Mutations in a minibinder against an RNA 2',3'-cyclic phosphodiesterase

The target was the RNA 2',3'-cyclic phosphodiesterase from Hydrogenothermaceae.

Target sequence: MRKKRLFVGSFINTNKLKEEYSKVKKELGNSIKGKWTPFENLHITYKFLGNTEIDRISSIKDAINKYLDKEVECNFEVKGIGAFPSVYTPKVVFLRVNDKSGVLEDIYYYIQSRLKNLGFEEDKKKFIPHITIKRPKEVDIKEFYKKVKLFENEIFVQINKIEINLIESILSPNGAKYRKI

Starting binder sequence: MDYKNLSTEELEKAFDELFEDGPPTYETVMEAYEIADLMKDPESKRYAYVVADEAYEEYIHRNR

Predicted complex (target, then binder):
């Protein structure tokens, strides 16, 4: 049976964020080395589904239909720079998301609950919305930390509407392509 | 698992099987990087690193 690598997410690609992302890349510069996430790929992930049989797609869409492919009102800021597991060991560098209205959290728990009934295990930790921008291969920790502090209170964009989609991740030697399905 | 003695075809099969039985774990992510390190074909190696990077982020998302 054919499988696709799927996740549930929202693309975040406003013109304002494009301008701010260009500034962030310039300021972070060589403090973190590796490939930048292309602007068109910037997104928030609610749930990873992994390699999923194609014949399950219809039932997945039905389960999360409340939010799927619809404009949803929200209120969140893209603000500051963070890293997992920490800014001192940055394996994943991201733009922070401050979910002021709590709508992203509501969407997350709804999706997790509905997909649990289809056999997708719940995540073990609390939801931390974020927008990945680089998975660095080398880090100048001191310079990186300075840049994290520089952006600590920087609001890059305010978002009041989003769309939630089922997204295919198409991986190749050149990186990931994401497309709505 | 000792991947150093596997042929190219065996390494690719081992890599493909790492994530068949569920979500990534720290162990399977590290094995993915180990296999990627051993691959000789540059395109296969780049692909394996892309897959391992995506698996690592999924692992973090589920366990952070």
């Amino acid at each position: 049976m054919r499988k696709k690598r799927l996740f549930v997410g929202s693309f975040i690609n406003t013109n304002k964020l494009k301008e701010e992302y260009s500034k962030v890349k310039k300021e972070l510069g060589n403090s973190i080395k590796g490939k930048w996430t292309p602007f068109e790929n910037l997104h928030i992930t609610y749930k990873f589904l992994g390699n999923t049989e194609i014949d399950r797609i219809s039932s997945i869409k039905d389960a999360i239909n409340k939010y799927l492919d619809k404009e949803v009102e929200c209120n969140f800021e893209v603000k500051g720079i963070g890293a997992f597991p920490s800014v001192y060991t940055p394996k994943v560098v991201f733009l922070r998301v401050n979910d002021k209205s709590g709508v992203l959290e509501d969407i997350y728990y709804y999706i997790q609950s509905r997909l649990k009934n289809l056999g997708f295990e719940e995540d073990k930790k609390k939801f931390i919305p974020h927008i990945t921008i680089k998975r660095p291969k080398e880090v100048d920790i001191k310079e990186f930390y300075k840049k994290v502090k520089l952006f600590e209170n920087e609001i890059f964009v305010q978002i009041n509407k989003i769309e939630i989609n089922l997204i295919e991740s198409i991986l190749s030697p050149n990186g990931a392509k994401y497309r709505k399905i | 698992m000792d991947y150093k003695n596997l042929s190219t075809e065996e390494l690719e099969k081992a890599f493909d099987e790492l994530f068949e039985d569920g979500p990534p774990t720290y162990e399977t992510v590290m094995e993915a990087y180990e296999i990627a390190d051993l691959m000789k074909d540059p395109e296969s190696k780049r692909y394996a690193y892309v897959v391992a990077d995506e698996a690592y982020e999924e692992y973090i998302h589920r366990n952070r």

All structures and effects on binding described here were predicted by computation, and none was measured in a laboratory.

(1) Given p.Glu34Lys + p.Asn63Tyr, binding was expected to improve over the starting binder, and this mutant became the reference for further mutations. Position 34, in the binder's second helix, made no lasting contact with either side chain. At the end of the third helix, Asn63 had only grazed target Lys124 and Lys125, whereas Tyr63 lay against Lys124, and binder Arg62 gained a backbone hydrogen bond to Lys125. An aromatic ring can cover a lysine's hydrocarbon stem, which may explain the gain, although the mutations were not tested separately.

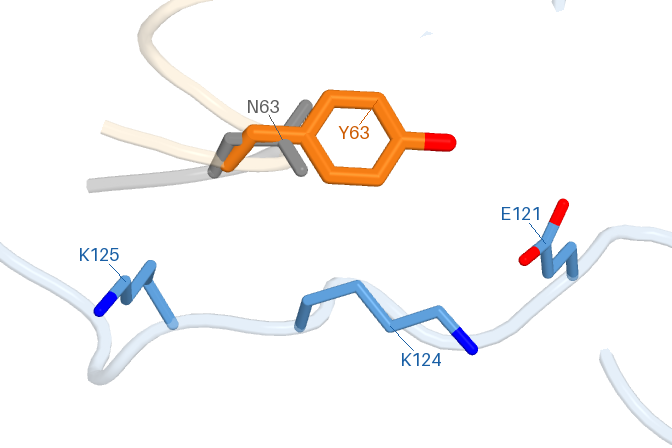
Binder p.Asn63Tyr near target Glu121, Lys124 and Lys125, with the old side chain gray, the new one orange and target residues blue. Throughout, dashed lines are the polar contacts of just the one model drawn; the text counts only contacts that most of the models share.

(2) The p.Tyr47Gln + p.Arg62Trp mutant was predicted to bind much less strongly than the reference. It could not be placed reliably on the target. In the third helix, Tyr47 had covered target Leu171, Ser172 and Pro173, while Arg62 had hydrogen-bonded to the backbone of target Phe48, Lys124 and Lys125. Either the lost ring at 47 or the added bulk at 62 could have been responsible.

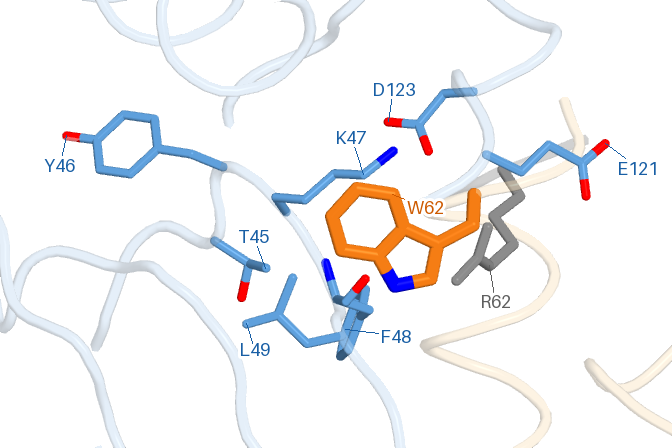
Binder p.Arg62Trp, overlaid on the reference pose, near target Lys47, Phe48 and Asp123.

(3) Due to p.Glu54Asp + p.Glu57Asp, the predicted interaction was reinforced, and the reference was updated. Both third-helix acids became one carbon shorter. Position 54 traded a salt bridge with target Arg135 and a hydrogen bond to Tyr178 for a salt bridge with Arg5, still touching Leu171. Position 57 gave up hydrogen bonds to target His130 and Thr132 but kept its bridge to Arg135. Binder Tyr33 also settled against target Lys91. Pairing the two acids with separate arginines plausibly outweighed the lost bonds.

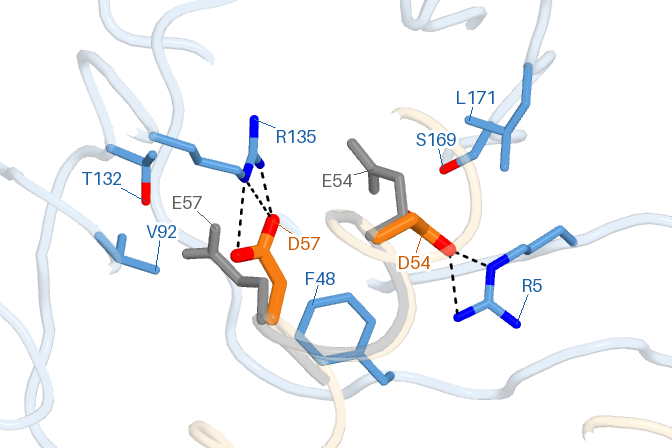
Binder p.Glu54Asp + p.Glu57Asp near target Arg5, Thr132, Arg135 and Leu171.

(4) Given p.Val50Pro + p.Arg64Lys, binding was expected to be greatly diminished. No dependable complex emerged. Val50 had rested on target Leu171 and Gly175, and Arg64, in the binder's terminal loop, on target Phe84 and Ile128. Proline lacks the amide hydrogen that a helix needs, making it the likelier culprit, though the lysine could have contributed.

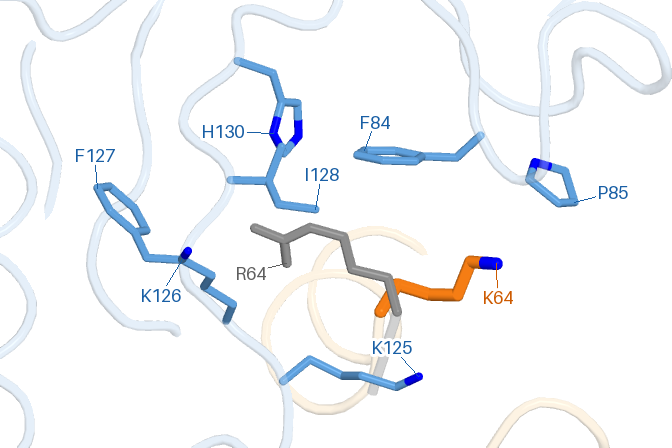
Binder p.Arg64Lys near target Phe84, Pro85 and Ile128.

(5) The p.Tyr56Phe + p.Tyr63Phe mutant was predicted to bind less strongly. Both third-helix rings kept their target partners, Lys91 and Val92 for position 56 and Lys124 for position 63. However, binder Tyr33 left Lys91, and Arg62 lost its backbone bond to target Lys125. The contacts did not reveal why removing the hydroxyls had these effects.

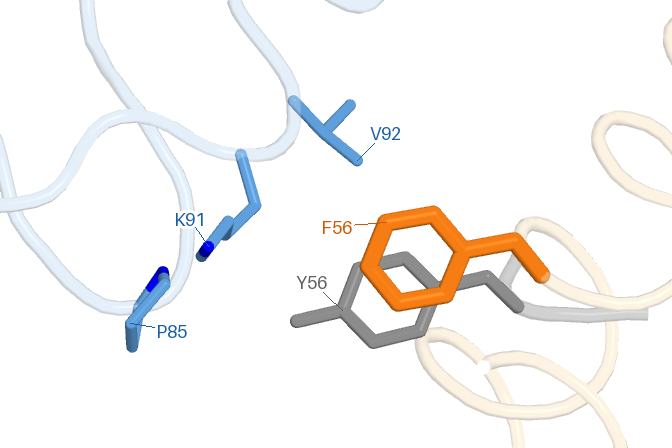
Binder p.Tyr56Phe near target Pro85, Lys91 and Val92.

(6) Due to p.Tyr63Phe + p.Arg64Glu, the modelled interaction was undermined. Phe63 stayed on target Lys124, while Glu64 exchanged packing on target Phe84 and Ile128 for a backbone hydrogen bond with Lys125. Binder Tyr33 and Arg62 lost the same contacts as in the previous mutant, which suggested a role for the shared Phe63 without isolating it.

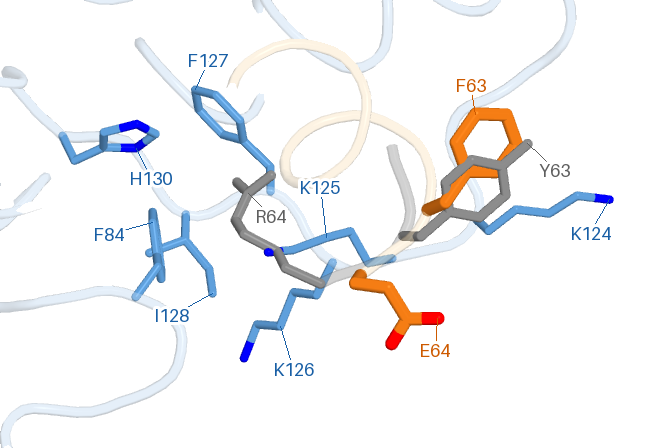
Binder p.Tyr63Phe + p.Arg64Glu near target Phe84, Lys124, Lys125 and Ile128.

(7) Given p.Tyr33Phe + p.Ile60Thr, the model expected sharply diminished binding. In the second helix, Phe33 left target Lys91 and merely brushed Lys137. In the third, Thr60 lost isoleucine's hold on target Phe84 and scarcely reached Val92; a small polar side chain presumably suited that aromatic surface poorly. New contacts from binder Asp53 and Asp57 to target Arg135, and from Asp57 to Phe48, did not compensate.

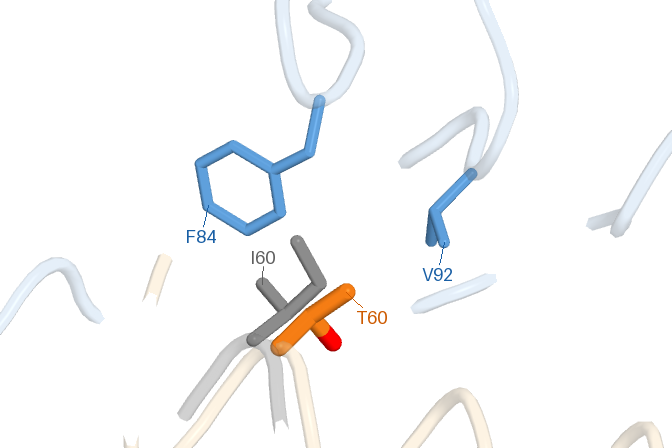
Binder p.Ile60Thr near target Phe84 and Val92.

(8) The p.Val50Ala + p.Asp53Ile mutant was computed to bind far less strongly. Its position on the target was uncertain. Alanine offered less surface for target Leu171 and Gly175, and isoleucine removed a negative charge that had lain against target Arg135. Either change to this face of the third helix might have been costly.

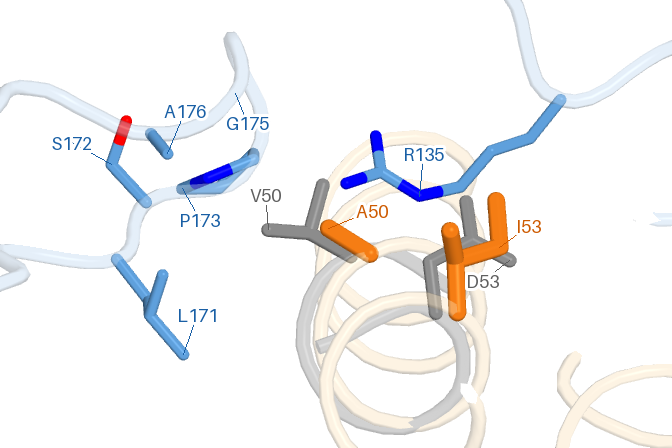
Binder p.Val50Ala + p.Asp53Ile, overlaid on the reference pose, near target Arg135, Leu171 and Gly175.

(9) Due to p.Glu43Val + p.Arg46Gln, the predicted interaction was severely undermined. The model found no convincing arrangement. Both original residues, early in the third helix, had leaned on target Pro173. Their shorter replacements may have covered that ring less well, and valine is also a poorer helix former than glutamate.

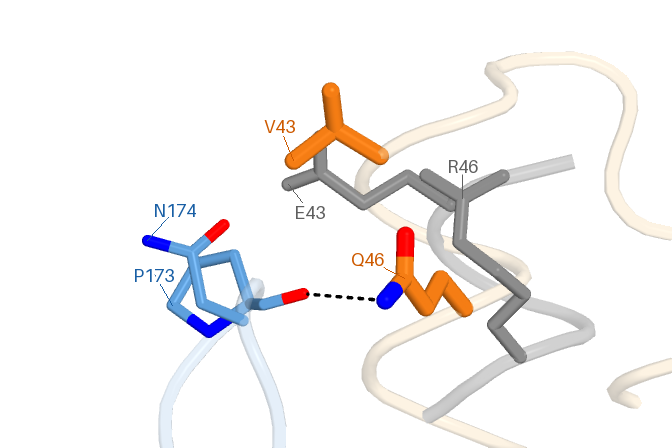
Binder p.Glu43Val + p.Arg46Gln near target Pro173 and Asn174.

(10) Given p.Val51Ala + p.Asp54Ile, binding was expected to fall steeply. The docking of this mutant was unreliable. Val51, in the third helix, had only skimmed target Leu171, whereas Asp54 had both touched it and paired with target Arg5. Isoleucine cannot form that salt bridge, which seemed the more serious loss.

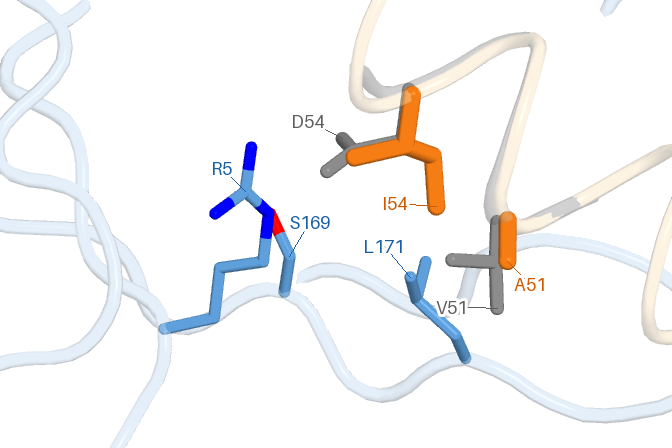
Binder p.Val51Ala + p.Asp54Ile, overlaid on the reference pose, near target Arg5, Ser169 and Leu171.

(11) The p.Tyr33Asp + p.Tyr63Phe mutant was predicted to bind much more weakly. No trustworthy pose was obtained. The two tyrosines had lain on target Lys91 and Lys124, respectively. Other Phe63 mutants had declined less, hinting that Asp33 added to the damage and that an acid was no substitute for a ring beside Lys91.

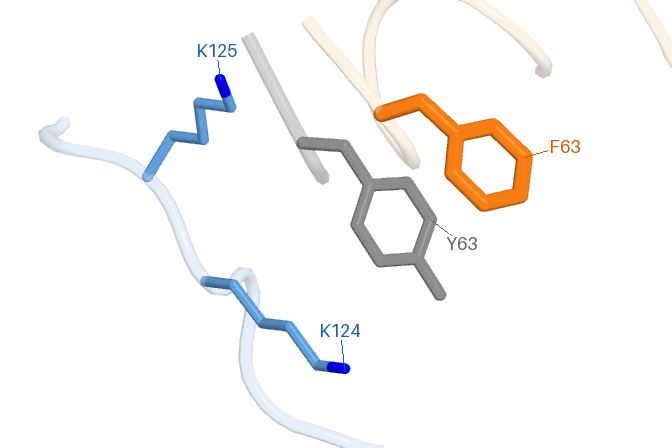
Binder p.Tyr63Phe near target Lys124 and Lys125.

(12) Due to p.Glu43Asp + p.Val51Ile + p.Arg64Phe, the computed interaction was badly undermined. The shorter Asp43 hardly reached target Pro173, and Ile51 remained as marginal to target Leu171 as valine had been. Phe64 kept target Phe84 and exchanged Ile128 for Pro85. Binder Tyr33 again left target Lys91, and Arg62 moved away from target Lys47 and lost its bond to Lys125. These scattered losses suggested a poorer overall fit, attributable to no single mutation.

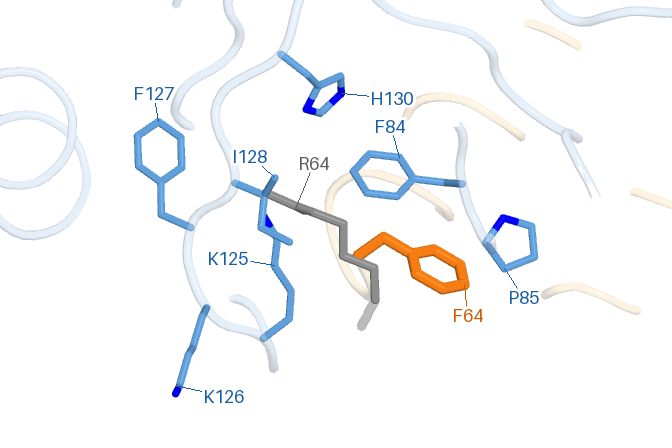
Binder p.Arg64Phe near target Phe84, Pro85 and Ile128.

(13) Given p.Glu58Phe + p.Arg64His, the model expected greatly diminished binding. It could not settle on a complex. Glu58, in the third helix, had bridged to target Arg5 while lying on Phe48. Phenylalanine removed that charge and may have crowded the site, while His64 had less reach than arginine toward target Phe84 and Ile128.

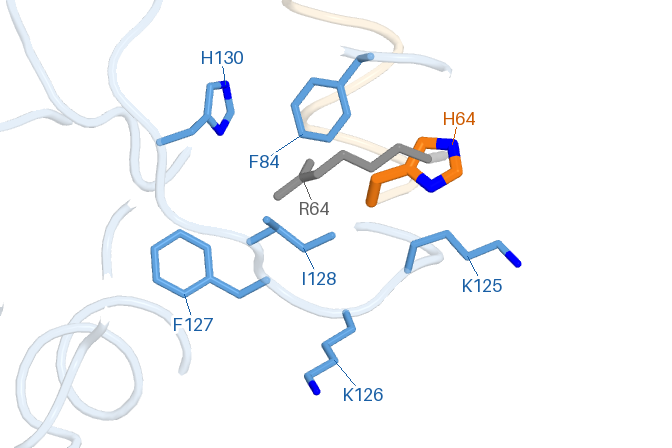
Binder p.Arg64His, overlaid on the reference pose, near target Phe84 and Ile128.

(14) The p.Tyr47Asn + p.Arg64Asn mutant was expected to bind far less strongly. Its placement was doubtful. Small amides replaced the side chains that had covered target Leu171 to Pro173 at one end of the interface and Phe84 and Ile128 at the other. The result echoed the Gln47 mutant, consistent with a need for a broad ring at 47.

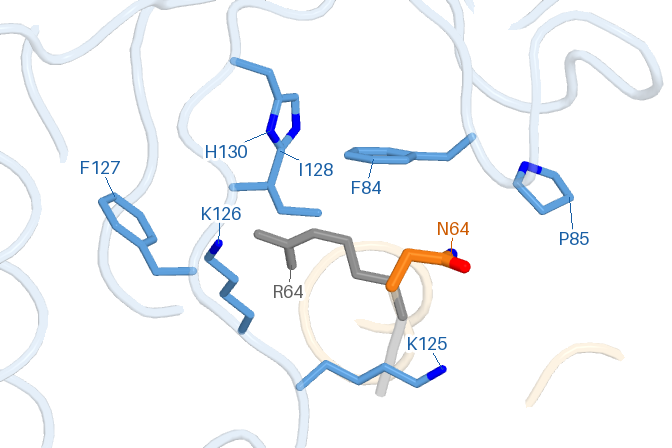
Binder p.Arg64Asn near target Phe84, Pro85 and Ile128.

(15) Due to p.Arg62His + p.Tyr63Met + p.Arg64Glu, the predicted interaction was heavily undermined. No credible pose remained. The original residues had held the binder's end against target Lys124, Lys125, Phe84 and Ile128. Removing the positive charge near target Lys47 brought no net benefit, and since Glu64 had appeared in a milder decline, His62 or Met63 likely contributed.

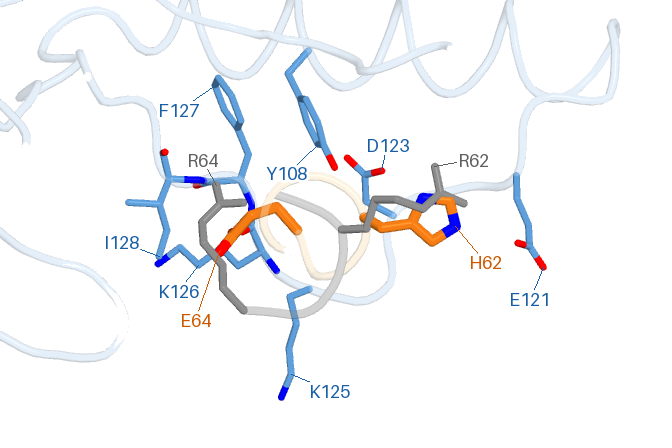
Binder p.Arg62His + p.Arg64Glu, overlaid on the reference pose, near target Asp123, Lys125 and Ile128.

(16) Given p.Val50Glu + p.Asp57Glu, binding was expected to be much diminished. Glu50 kept target Gly175 but lost Leu171, against which binder Val51 now packed. Glu57 regained target Thr132 and retained Arg135, while binder Asp54 lost its packing on target Arg5. Because Glu57 had been tolerated in earlier references, a charge on the nonpolar patch at 50 was the likelier cause.

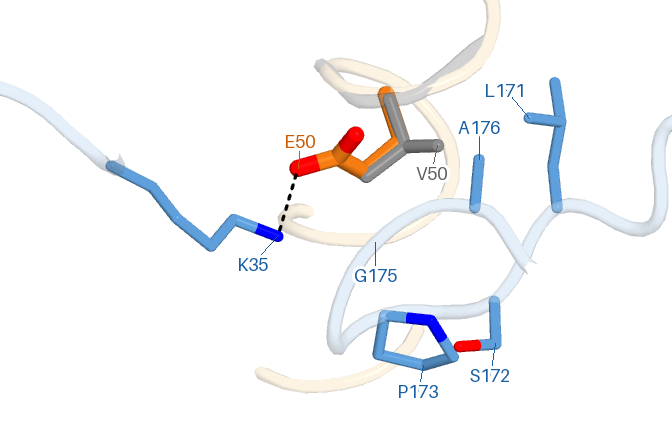
Binder p.Val50Glu near target Leu171, Pro173 and Gly175.

(17) The p.Glu12Lys + p.Ile60Val + p.Arg64Leu mutant was predicted to bind more strongly, and it became the reference. Position 12, in the first helix, had no steady target partner before or after. Val60 preserved the contact with target Phe84, while Leu64 lay on target Pro85 in place of arginine's contacts with Phe84 and Ile128. Compact hydrocarbon side chains may have suited these neighboring rings, but the three contributions could not be separated.

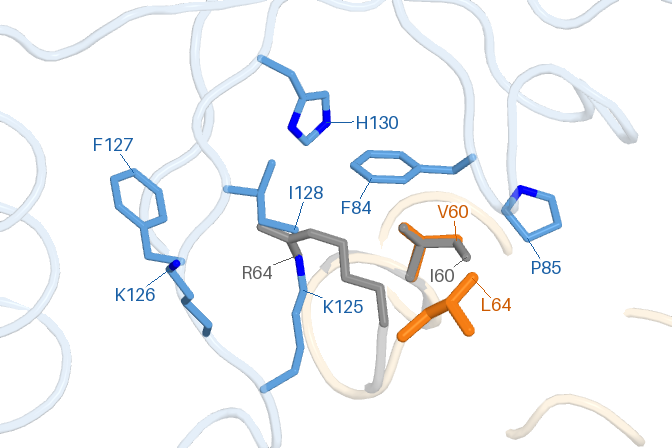
Binder p.Ile60Val + p.Arg64Leu near target Phe84, Pro85 and Ile128.

This last mutant was the best overall, with a confidently modelled interface and predicted binding far better than at the start. It carried p.Glu12Lys + p.Glu34Lys + p.Glu54Asp + p.Glu57Asp + p.Ile60Val + p.Asn63Tyr + p.Arg64Leu.

Final binder sequence: MDYKNLSTEELKKAFDELFEDGPPTYETVMEAYKIADLMKDPESKRYAYVVADDAYDEYVHRYL

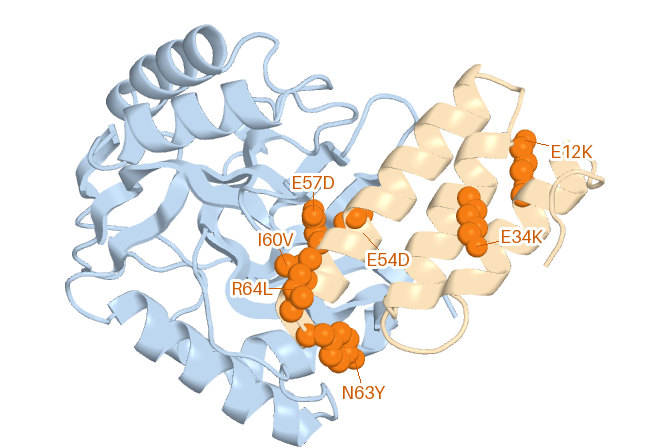
The final complex, with the target pale blue, the binder pale orange and side chains that differ from the start shown as orange spheres.

The predictions favored an interface carried by the binder's third helix, although combined mutations left each single preference an inference. At one end, they favored long Glu43 and Arg46, aromatic Tyr47 and nonpolar Val50 over the target stretch from Leu171 to Gly175. In the middle, they favored acids: Asp54 and Glu58 for target Arg5, and Asp53 and Asp57 for target Arg135. At the other end, they favored aliphatic Val60 and Leu64 on target Phe84 and Pro85, with Arg62 supplying backbone hydrogen bonds. Binder His61, never mutated, packed on target Thr45, Tyr46 and Phe48 and hydrogen-bonded to Tyr46 and Asp123. Tyrosines were preferred beside target lysines, at 33 and 56 for Lys91 and at 63 for Lys124.

The predictions argued against proline, alanine or a charge at binder position 50, small polar residues at 47 or 60, shorter side chains at 43 and 46, hydrophobic replacements for the central acids, and removal of the tyrosine hydroxyls.